Side-chain swaps in an antibody Fv modelled against a Pocillopora pentraxin

Target sequence: MPFQLFLLGYLLVFPAPRSIENYAMKYPAIPSDLSQLSLCFFVKVVTDQKLQSIFSYAKLDENDIYAESSPTETALGINDKHGSFNASVYDGAWHHLCFTWENTYGELRLYKNGQFEGQHMGFEVGYTVRSGGHLVLGQDQDTVGGGFELENTLNSQLAEVNMWDRVLSEKEIAAQYTNCRIPSGSVVTWSEFKTLTHGSVIVKH

Starting Fv: VH: EVQLQQSGPELVKPGASVKISCKASGYDFTYYNINWVKQSHGKNLEWIGLIDLTFGTTRYNQKFKGKATLTVDKSSRTAYMELLSLTSEDSAVYYCARRWHGNRYLDVWGAGTTVTVSS VL: DIQMTQTTSSLSASLGDRVTISCRASQDINDRLHWYQQKPDGTVNLLIFYANDLESGVPSRFSGSGSGTDYSLTISNLEQEDIATYFCQQKRNGIFTFGGGTKLEIK

Folding the sequences together gives this model.
Amino acid sequence: MPFQLFLLGYLLVFPAPRSIENYAMKYPAIPSDLSQLSLCFFVKVVTDQKLQSIFSYAKLDENDIYAESSPTETALGINDKHGSFNASVYDGAWHHLCFTWENTYGELRLYKNGQFEGQHMGFEVGYTVRSGGHLVLGQDQDTVGGGFELENTLNSQLAEVNMWDRVLSEKEIAAQYTNCRIPSGSVVTWSEFKTLTHGSVIVKH
Amino acid sequence: EVQLQQSGPELVKPGASVKISCKASGYDFTYYNINWVKQSHGKNLEWIGLIDLTFGTTRYNQKFKGKATLTVDKSSRTAYMELLSLTSEDSAVYYCARRWHGNRYLDVWGAGTTVTVSS
Amino acid sequence: DIQMTQTTSSLSASLGDRVTISCRASQDINDRLHWYQQKPDGTVNLLIFYANDLESGVPSRFSGSGSGTDYSLTISNLEQEDIATYFCQQKRNGIFTFGGGTKLEIK
Repeated sequence: MPFQLFLLGYLLVFPAPRSIENYAMKYPAIPSDLSQLSLCFFVKVVTDQKLQSIFSYAKLDENDIYAESSPTETALGINDKHGSFNASVYDGAWHHLCFTWENTYGELRLYKNGQFEGQHMGFEVGYTVRSGGHLVLGQDQDTVGGGFELENTLNSQLAEVNMWDRVLSEKEIAAQYTNCRIPSGSVVTWSEFKTLTHGSVIVKH
Repeated sequence: EVQLQQSGPELVKPGASVKISCKASGYDFTYYNINWVKQSHGKNLEWIGLIDLTFGTTRYNQKFKGKATLTVDKSSRTAYMELLSLTSEDSAVYYCARRWHGNRYLDVWGAGTTVTVSS
Repeated sequence: DIQMTQTTSSLSASLGDRVTISCRASQDINDRLHWYQQKPDGTVNLLIFYANDLESGVPSRFSGSGSGTDYSLTISNLEQEDIATYFCQQKRNGIFTFGGGTKLEIK
């Protein structure tokens, strides 16, 4: 358990009550088209037992990437296809989640707390994530950069959201969970979000 | 089996209100919302709004704000729609339909509730 | 709001025919076009989602095609049970809009 997380940086608090005004946004995001990705973050679901819409990325008018959790599942979506895993983060503790995906064989994997949780094969084979879209923390997007819907929001704490344009190894992922210092993402970097918050989102050190 | 059971036909007078129901069963409600759709004259379909059965979160088509009110009884998994200040323009069939929160389509529909406002 | 237009309001065809029903969006909807069948008794079923994905349990004689603003529903080998009104639908900016419907009759 990464109990030193708060000593090295900041976290974002998406407080109750849920609001479509509470988010962090980067535009333009993702500097080049992706045929591979790894998306990792720490999340703590506080008292809310509702769906947590953690991450969304949209270039056209839909979610090209989204990440979400429910009391029973954790999922990554790509090109409107939902890839779910039977993994829960709803116990009030900090959890580390990493998704990896590549478009040659369509291998989508989830790691929870440094451990492999499962995979889907044939997931969005041949799809390419387009660069230069809107990246939003705490909201799903029904249109590019907007279309926020109260049912698809976040009420949790979030830290170290990073993305790479490659599939991280299991060793690299496990090290993120056990390391007091998390590597910066190559295409999405956590340090950028500190000044990109809206609404009642709290930057906490 | 997934089912949306709607209440029976309503015959009401102008100026009155009516409350119709949609009871959901056979699926995990956490990921779905209930959407209400009006069908006028057997033709035109119009989206009224949605409600989350688990959380009671609502969103409305602006056209129907002030006309329709959506509520939920979470313990019975029943969504309600109340229509206020009825006129003949409100005579229609009203459907409830579920949507997975990430989809842009309505995958299961109720049988519809006919509301007739006597002229 | 995005306007959905089904220019053919009523269509007659014979059993065994191939029928095509058209739907046009007022702007590009990126294949986010869905088709519903409303039977004469009022029962509504989803047929096709995201332009060409067939809903589970729907007969393979139904297919969808199109892109951008122009979409079609095709029914091959028309059967008696296909007497219905067919609606297209899209959702954008949180707002659902439907086509005016195409009523299919068999003669």

The target is a pentraxin family member from the coral Pocillopora, and the sequence shown may be a single domain of it. The site lies mostly in loops, including the stretches Asp61 to Asn63, Asn79 to Asp80 and much of Asp140 to Asn152, together with Arg18, Lys50 and Leu51. Strands contribute Tyr66, Glu68, Ser70, Lys81 and His82.

Every structure and outcome described here is a computed prediction, not an experimental measurement. Binder residues are marked VH or VL, and numbering runs sequentially along each chain rather than by an antibody scheme. Each trial modifies the best design so far, called the incumbent. The starting Fv cannot be placed reliably on the target, so its contacts are unknown.

Trial 1. VH p.Leu50Trp in CDR-H2 is evaluated with VL p.Arg32Glu in CDR-L1. This binder is predicted to bind more weakly than the incumbent, and both swaps are dropped. Its placement is also uncertain, so the cost of the bulky indole cannot be separated from that of the charge reversal.

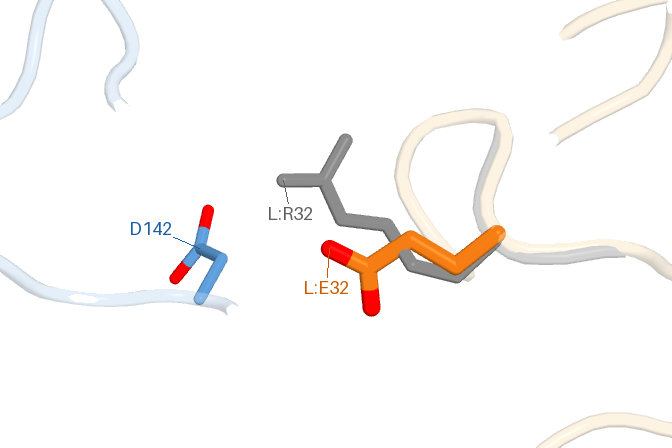
VL p.Arg32Glu and target Asp142, with the old binder laid onto the new pose, the old side chain in gray, the new one in orange and the target in blue. Dashes in these pictures mark polar contacts in a single prediction; a bond that most other predictions lack is treated as absent in the text.

Trial 2. VH p.Asp52Asn neutralizes a carboxylate in CDR-H2, while VH p.Arg104Glu reverses a charge in CDR-H3. The predicted effect on binding is unfavorable, and the incumbent stands. No dependable pose emerges to show which swap is responsible.

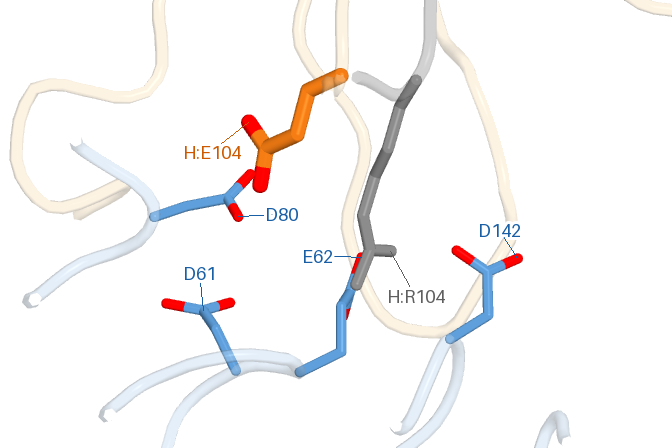
VH p.Arg104Glu with target Asp61, Glu62, Asp80 and Asp142.

Trial 3. In CDR-H1, VH p.Tyr31Gly removes an aromatic side chain and VH p.Asn33His replaces an amide with an imidazole. For modelled binding, the pair is harmful and is discarded. Glycine may loosen the loop, but the complex is too uncertain to support a specific explanation.

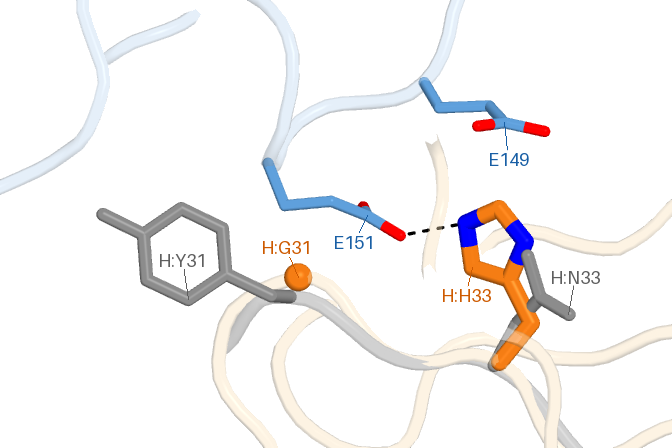
VH p.Tyr31Gly and p.Asn33His with target Glu149 and Glu151, the old binder overlaid on the new pose.

Trial 4. VH p.Arg59Leu in CDR-H2 is evaluated with VH p.His101Arg in CDR-H3. The variant is expected to bind more weakly than the incumbent and is not kept. In effect a positive charge moves from one loop to another, and the Fv still finds no defined position.

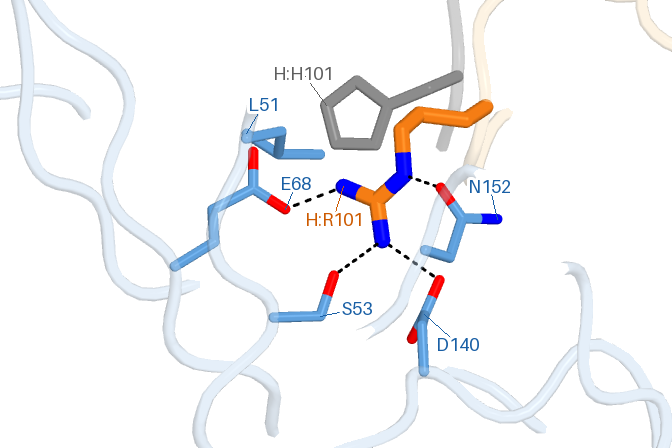
VH p.His101Arg with target Leu51, Ser53, Glu68, Asp140 and Asn152.

Trial 5. VH p.Arg104Val alone puts a short, branched hydrophobic residue into CDR-H3. The prediction is unfavorable, so arginine stays. Contacts remain unresolved, but this isolated swap suggests that the length or charge of the arginine is useful, which also fits trial 2.

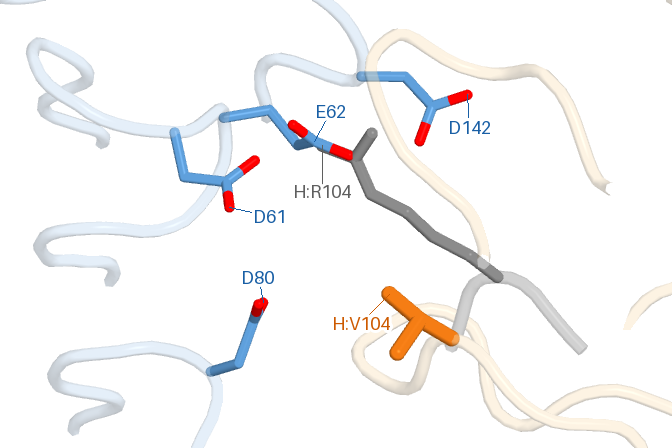
VH p.Arg104Val with target Asp61, Glu62, Asp80 and Asp142.

Trial 6. VH p.Leu50Phe adds a ring to CDR-H2, and VH p.Arg99Leu removes a charge from CDR-H3. The combination is computed to harm binding and is set aside, again without a trustworthy pose. Both aromatic replacements at VH 50 come with a second swap, so neither shows that the position rejects a ring.

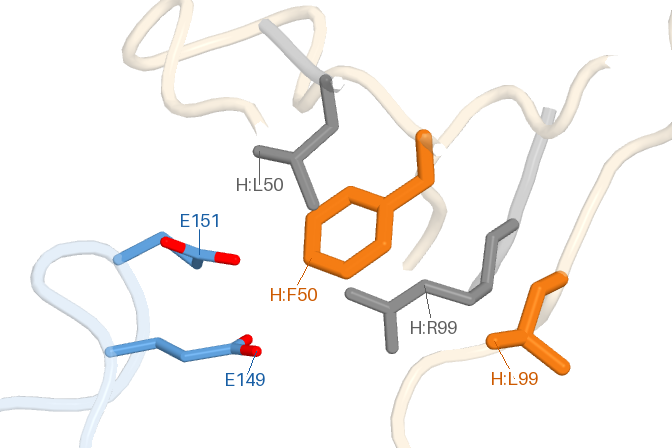
VH p.Leu50Phe and p.Arg99Leu with target Glu149 and Glu151.

Trial 7. VH p.Tyr31Gln and VH p.His101Met exchange rings in CDR-H1 and CDR-H3 for flexible chains. Predicted binding is weaker than that of the incumbent, which is retained. The rings may offer useful packing surface, although no reliable contacts are available to check this.

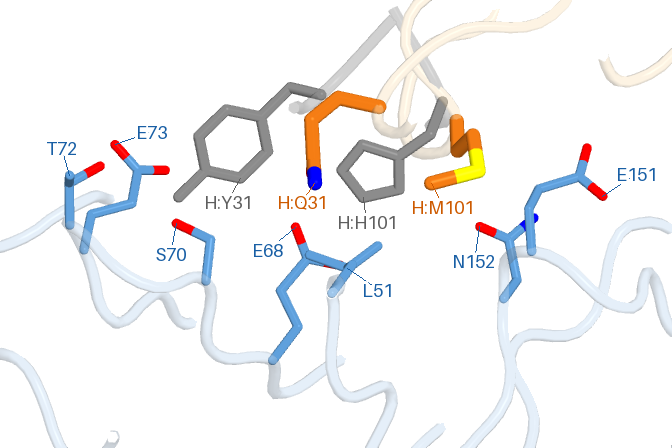
VH p.His101Met and p.Tyr31Gln with target residues including Leu51, Glu68, Ser70 and Glu151.

Trial 8. VL p.Asp28Thr in CDR-L1 accompanies VL p.Gly94Thr in CDR-L3. The modelled effect is unfavorable, and neither threonine is carried forward. The binding geometry stays undetermined and offers no explanation.

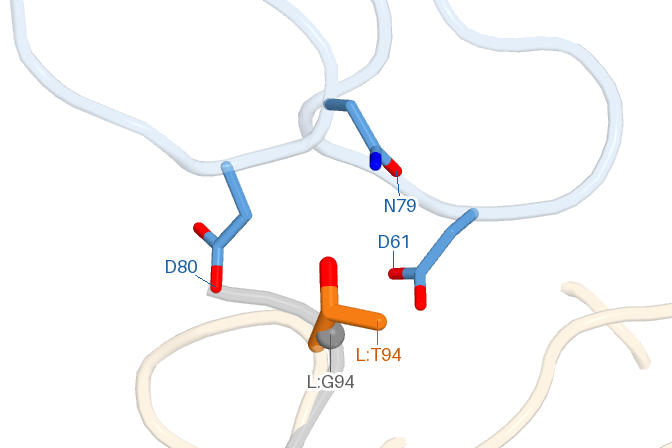
VL p.Gly94Thr with target Asp61, Asn79 and Asp80, the old binder overlaid on the new pose.

Trial 9. VL p.Arg92His and VL p.Gly94Glu together shift CDR-L3 toward negative charge. For predicted binding they are harmful, and the starting Fv remains the incumbent. Repulsion from the carboxylates of the site is plausible, but is inferred without a settled pose.

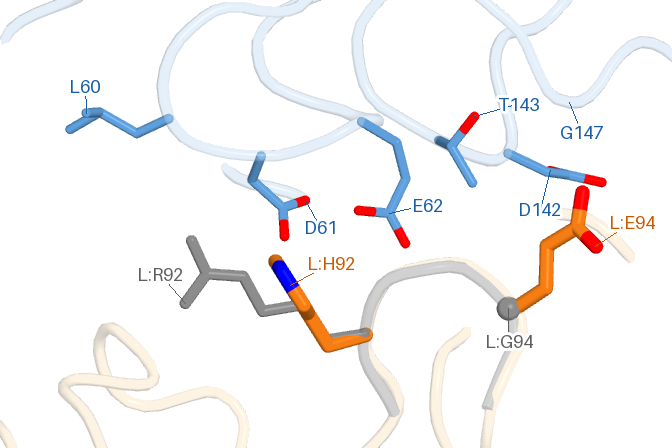
VL p.Gly94Glu and p.Arg92His with target Asp61, Glu62, Asp142 and Thr143, the old binder overlaid on the new pose.

Trial 10. VH p.Asn33Lys in CDR-H1 is evaluated with VL p.Arg32Lys in CDR-L1, and neither old residue has assignable contacts. This binder is predicted to bind far more strongly and becomes the incumbent. The complex is now well defined. VH Lys33 forms salt bridges with target Glu149 and Glu151, while VL Lys32 hydrogen-bonds to target Asn79 and pairs with target Asp80. The lysines probably anchor the Fv on separate acidic loops, although their shares of the gain are not separated.

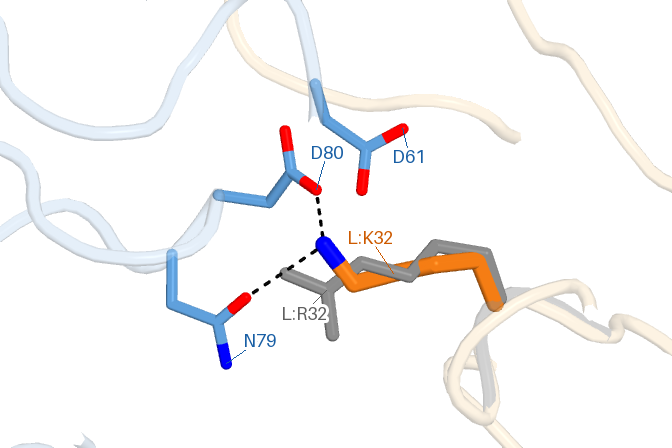
VL p.Arg32Lys with target Asp61, Asn79 and Asp80, the old binder overlaid on the new pose.

Trial 11. VH p.Phe55Tyr adds a hydroxyl to a CDR-H2 ring that rests against target Arg18, Lys50, Leu150 and Glu151. The swap has essentially no predicted effect, and phenylalanine stays. Tyrosine hydrogen-bonds to target Lys50 and keeps the packing, except against Arg18. Elsewhere, VH Lys33 settles against its glutamate partners and VH Arg99 gains a salt bridge to target Asp142. The new polar contacts may merely repay the cost of displacing water.

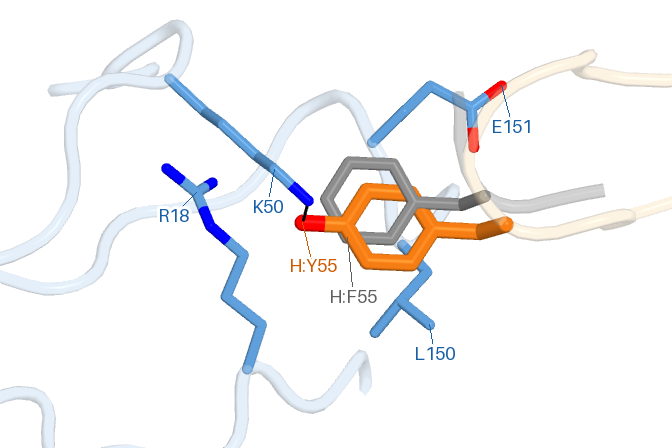
VH p.Phe55Tyr with target Arg18, Lys50, Leu150 and Glu151.

Trial 12. VH p.Lys33Gln replaces the lysine that bridges target Glu149 and Glu151 with a neutral amide. For computed binding this is very harmful, and lysine is retained. Glutamine only grazes target Glu151, VH Thr54 loses its packing against target Lys50, and VH Thr57 loses its hydrogen bond to target Glu151. Since glutamine is also fairly long and polar, the positive charge is probably what matters, and it may hold the neighboring CDR-H2 in place as well.

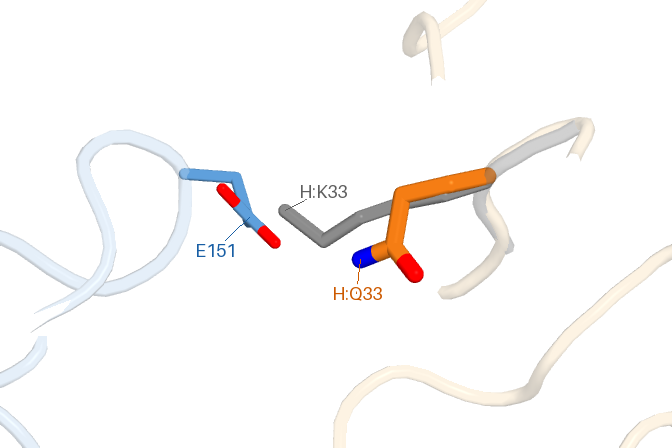
VH p.Lys33Gln with target Glu151, the old binder overlaid on the new pose.

Trial 13. VL p.Asp53Glu in CDR-L2 is evaluated with VL p.Gly94Gln in CDR-L3. The aspartate pairs with target Lys81, and the glycine lightly brushes target Asp142 and Thr143. The variant is predicted to bind more strongly than the incumbent and replaces it. VL Glu53 preserves the salt bridge, and VL Gln94 lies against target Asp142. VH Lys33 and VH Thr57 gain packing against target Glu151 and Leu150, respectively, while VH Arg59 and VL Lys91 lose salt bridges to target Asp142. Glutamine may fill space beside the acidic loop without adding negative charge, but neither swap is tested alone.

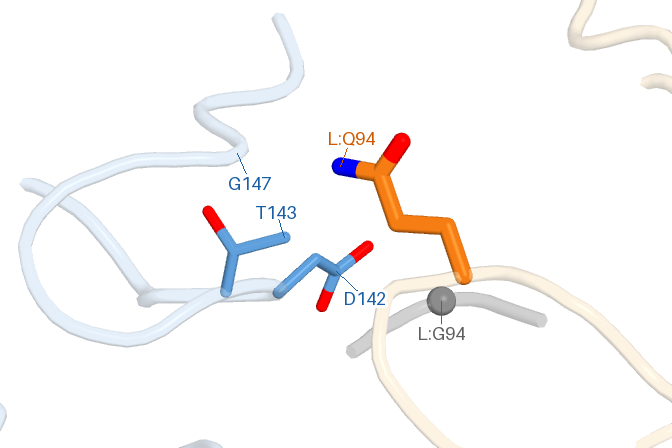
VL p.Gly94Gln with target Asp142, Thr143 and Gly147.

Trial 14. VH p.Gly102Lys adds a long cationic side chain to CDR-H3, where glycine makes only marginal contact with target Asp80. The predicted effect is favorable, and the swap joins the incumbent. The lysine hydrogen-bonds to target Asn63, lies against Tyr66 and forms a salt bridge with Asp140. Its methylene chain suits the aromatic ring and its amino group suits the polar partners. These gains apparently outweigh the loss of VH Thr54 packing against target Lys50 and of the salt bridge from VH Arg104 to target Glu62.

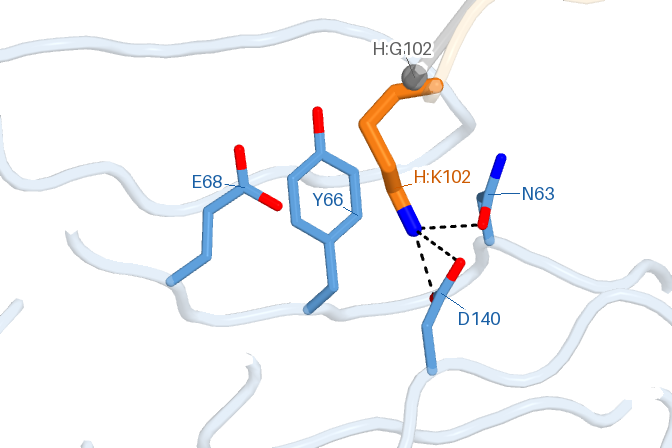
VH p.Gly102Lys with target Asn63, Tyr66, Glu68 and Asp140.

Trial 15. VH p.Arg59Lys is combined with VH p.Arg104Tyr. VH Arg59 pairs with target Glu149, while VH Arg104 bridges target Asp61 and Asp80 and presses against Glu62 and Asp80. The pair is predicted to be very harmful to binding and is rejected. VH Lys59 forms salt bridges with target Asp142 and Glu149, but VH Tyr104 engages only target Glu62, by packing and a hydrogen bond. VL Lys32 gains a salt bridge to target Asp61 while losing its hydrogen bonding to Asn79 and its packing against Asp80. New contacts from VH Tyr31 and VH Thr54 do not compensate. Removing a cation from this acidic cluster is the likelier cause, in line with trial 5, though the swap at VH 59 may contribute.

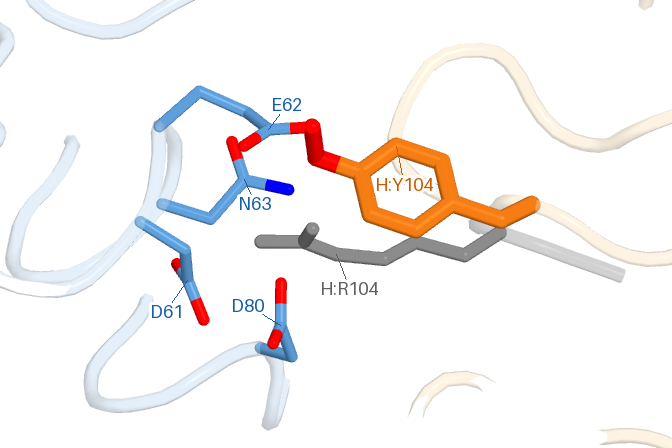
VH p.Arg104Tyr with target Asp61, Glu62, Asn63 and Asp80.

Trial 16. VH p.Thr54Glu in CDR-H2 is evaluated with VL p.Asn93Leu in CDR-L3. The threonine scarcely reaches target Lys50, and the asparagine sits against target Thr143. Modelled binding is weaker than that of the incumbent, which stands. VH Glu54 packs and forms a salt bridge with target Lys50, and VL Leu93 trades the Thr143 contact for a backbone hydrogen bond with target Glu62. VH Arg104 exchanges packing for a salt bridge at that same glutamate. These contacts do not readily explain the loss, although an extra carboxylate facing a largely acidic site may be costly.

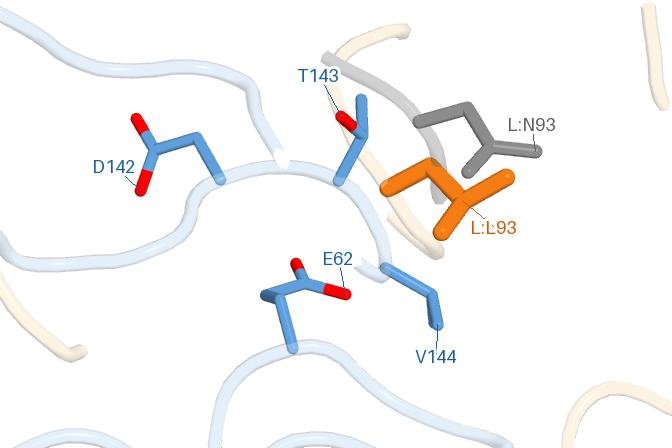
VL p.Asn93Leu with target Glu62, Asp142, Thr143 and Val144.

Trial 17. VL p.Arg92Pro and VL p.Asn93Gly alter adjacent CDR-L3 residues, the first paired with target Asp61 and the second resting on target Thr143. The computed effect is unfavorable, and both are dropped. Proline makes no lasting contact, and glycine only skims target Asp142. VL Lys91 loses its salt bridge to target Glu62, although VH Tyr31 gains a hydrogen bond to target Ser70. Lost charge pairing and an altered loop backbone are both plausible causes.

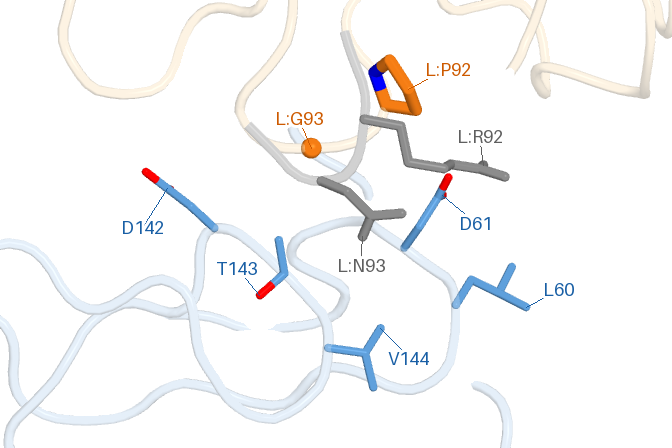
VL p.Asn93Gly and p.Arg92Pro with target Leu60, Asp61, Asp142, Thr143 and Val144.

The best design overall is the incumbent from trial 14. It carries VH p.Asn33Lys and p.Gly102Lys, with VL p.Arg32Lys, p.Asp53Glu and p.Gly94Gln. It is predicted to bind far more strongly than the starting Fv, and its interface is modelled with confidence.

Final Fv: VH: EVQLQQSGPELVKPGASVKISCKASGYDFTYYKINWVKQSHGKNLEWIGLIDLTFGTTRYNQKFKGKATLTVDKSSRTAYMELLSLTSEDSAVYYCARRWHKNRYLDVWGAGTTVTVSS VL: DIQMTQTTSSLSASLGDRVTISCRASQDINDKLHWYQQKPDGTVNLLIFYANELESGVPSRFSGSGSGTDYSLTISNLEQEDIATYFCQQKRNQIFTFGGGTKLEIK

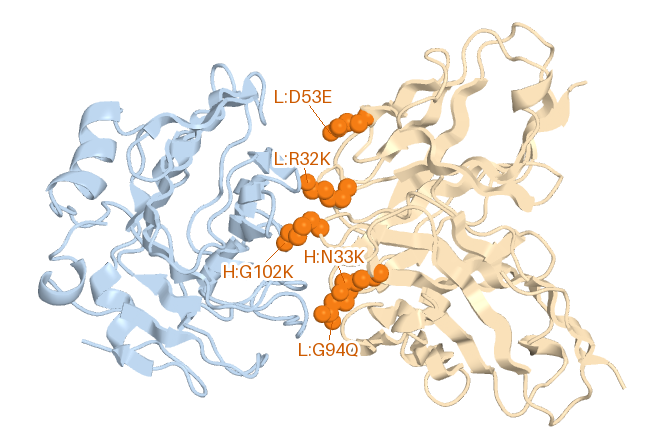
The whole final complex, with the target in pale blue, the binder in pale orange and the side chains that differ from the start as orange spheres.

The predictions favor a binder that places long, positively charged side chains against the acidic loops of this target. Single swaps give the clearest support for VH Lys33 at target Glu149 and Glu151, VH Lys102 at target Asp140, and VH Arg104 at target Asp61 and Asp80. VH Arg59 and VL Lys32, Lys91 and Arg92 extend this pattern in the model, though their individual contributions are untested. The charges are reversed at VL 53, where an acidic side chain meets target Lys81.

Around these charges, the favored design packs rings and neutral amides. Phenylalanine and tyrosine serve about equally at VH 55, beside target Lys50 and Leu150. VH Tyr31 and His101 cover target Leu51, VH Trp100 meets target His82, and VL Asn93 and Gln94 line the target loop at Asp142 and Thr143.

The predictions argue most firmly against removing the charge at VH 33 or VH 104. More tentatively, because the swaps come in pairs, they disfavor replacing VL Arg92, stripping the rings from VH 31 and VH 101, or adding new negative charge. An extra hydrogen bond or salt bridge does not by itself ensure better predicted binding, so each swap is best judged by its effect across the whole interface.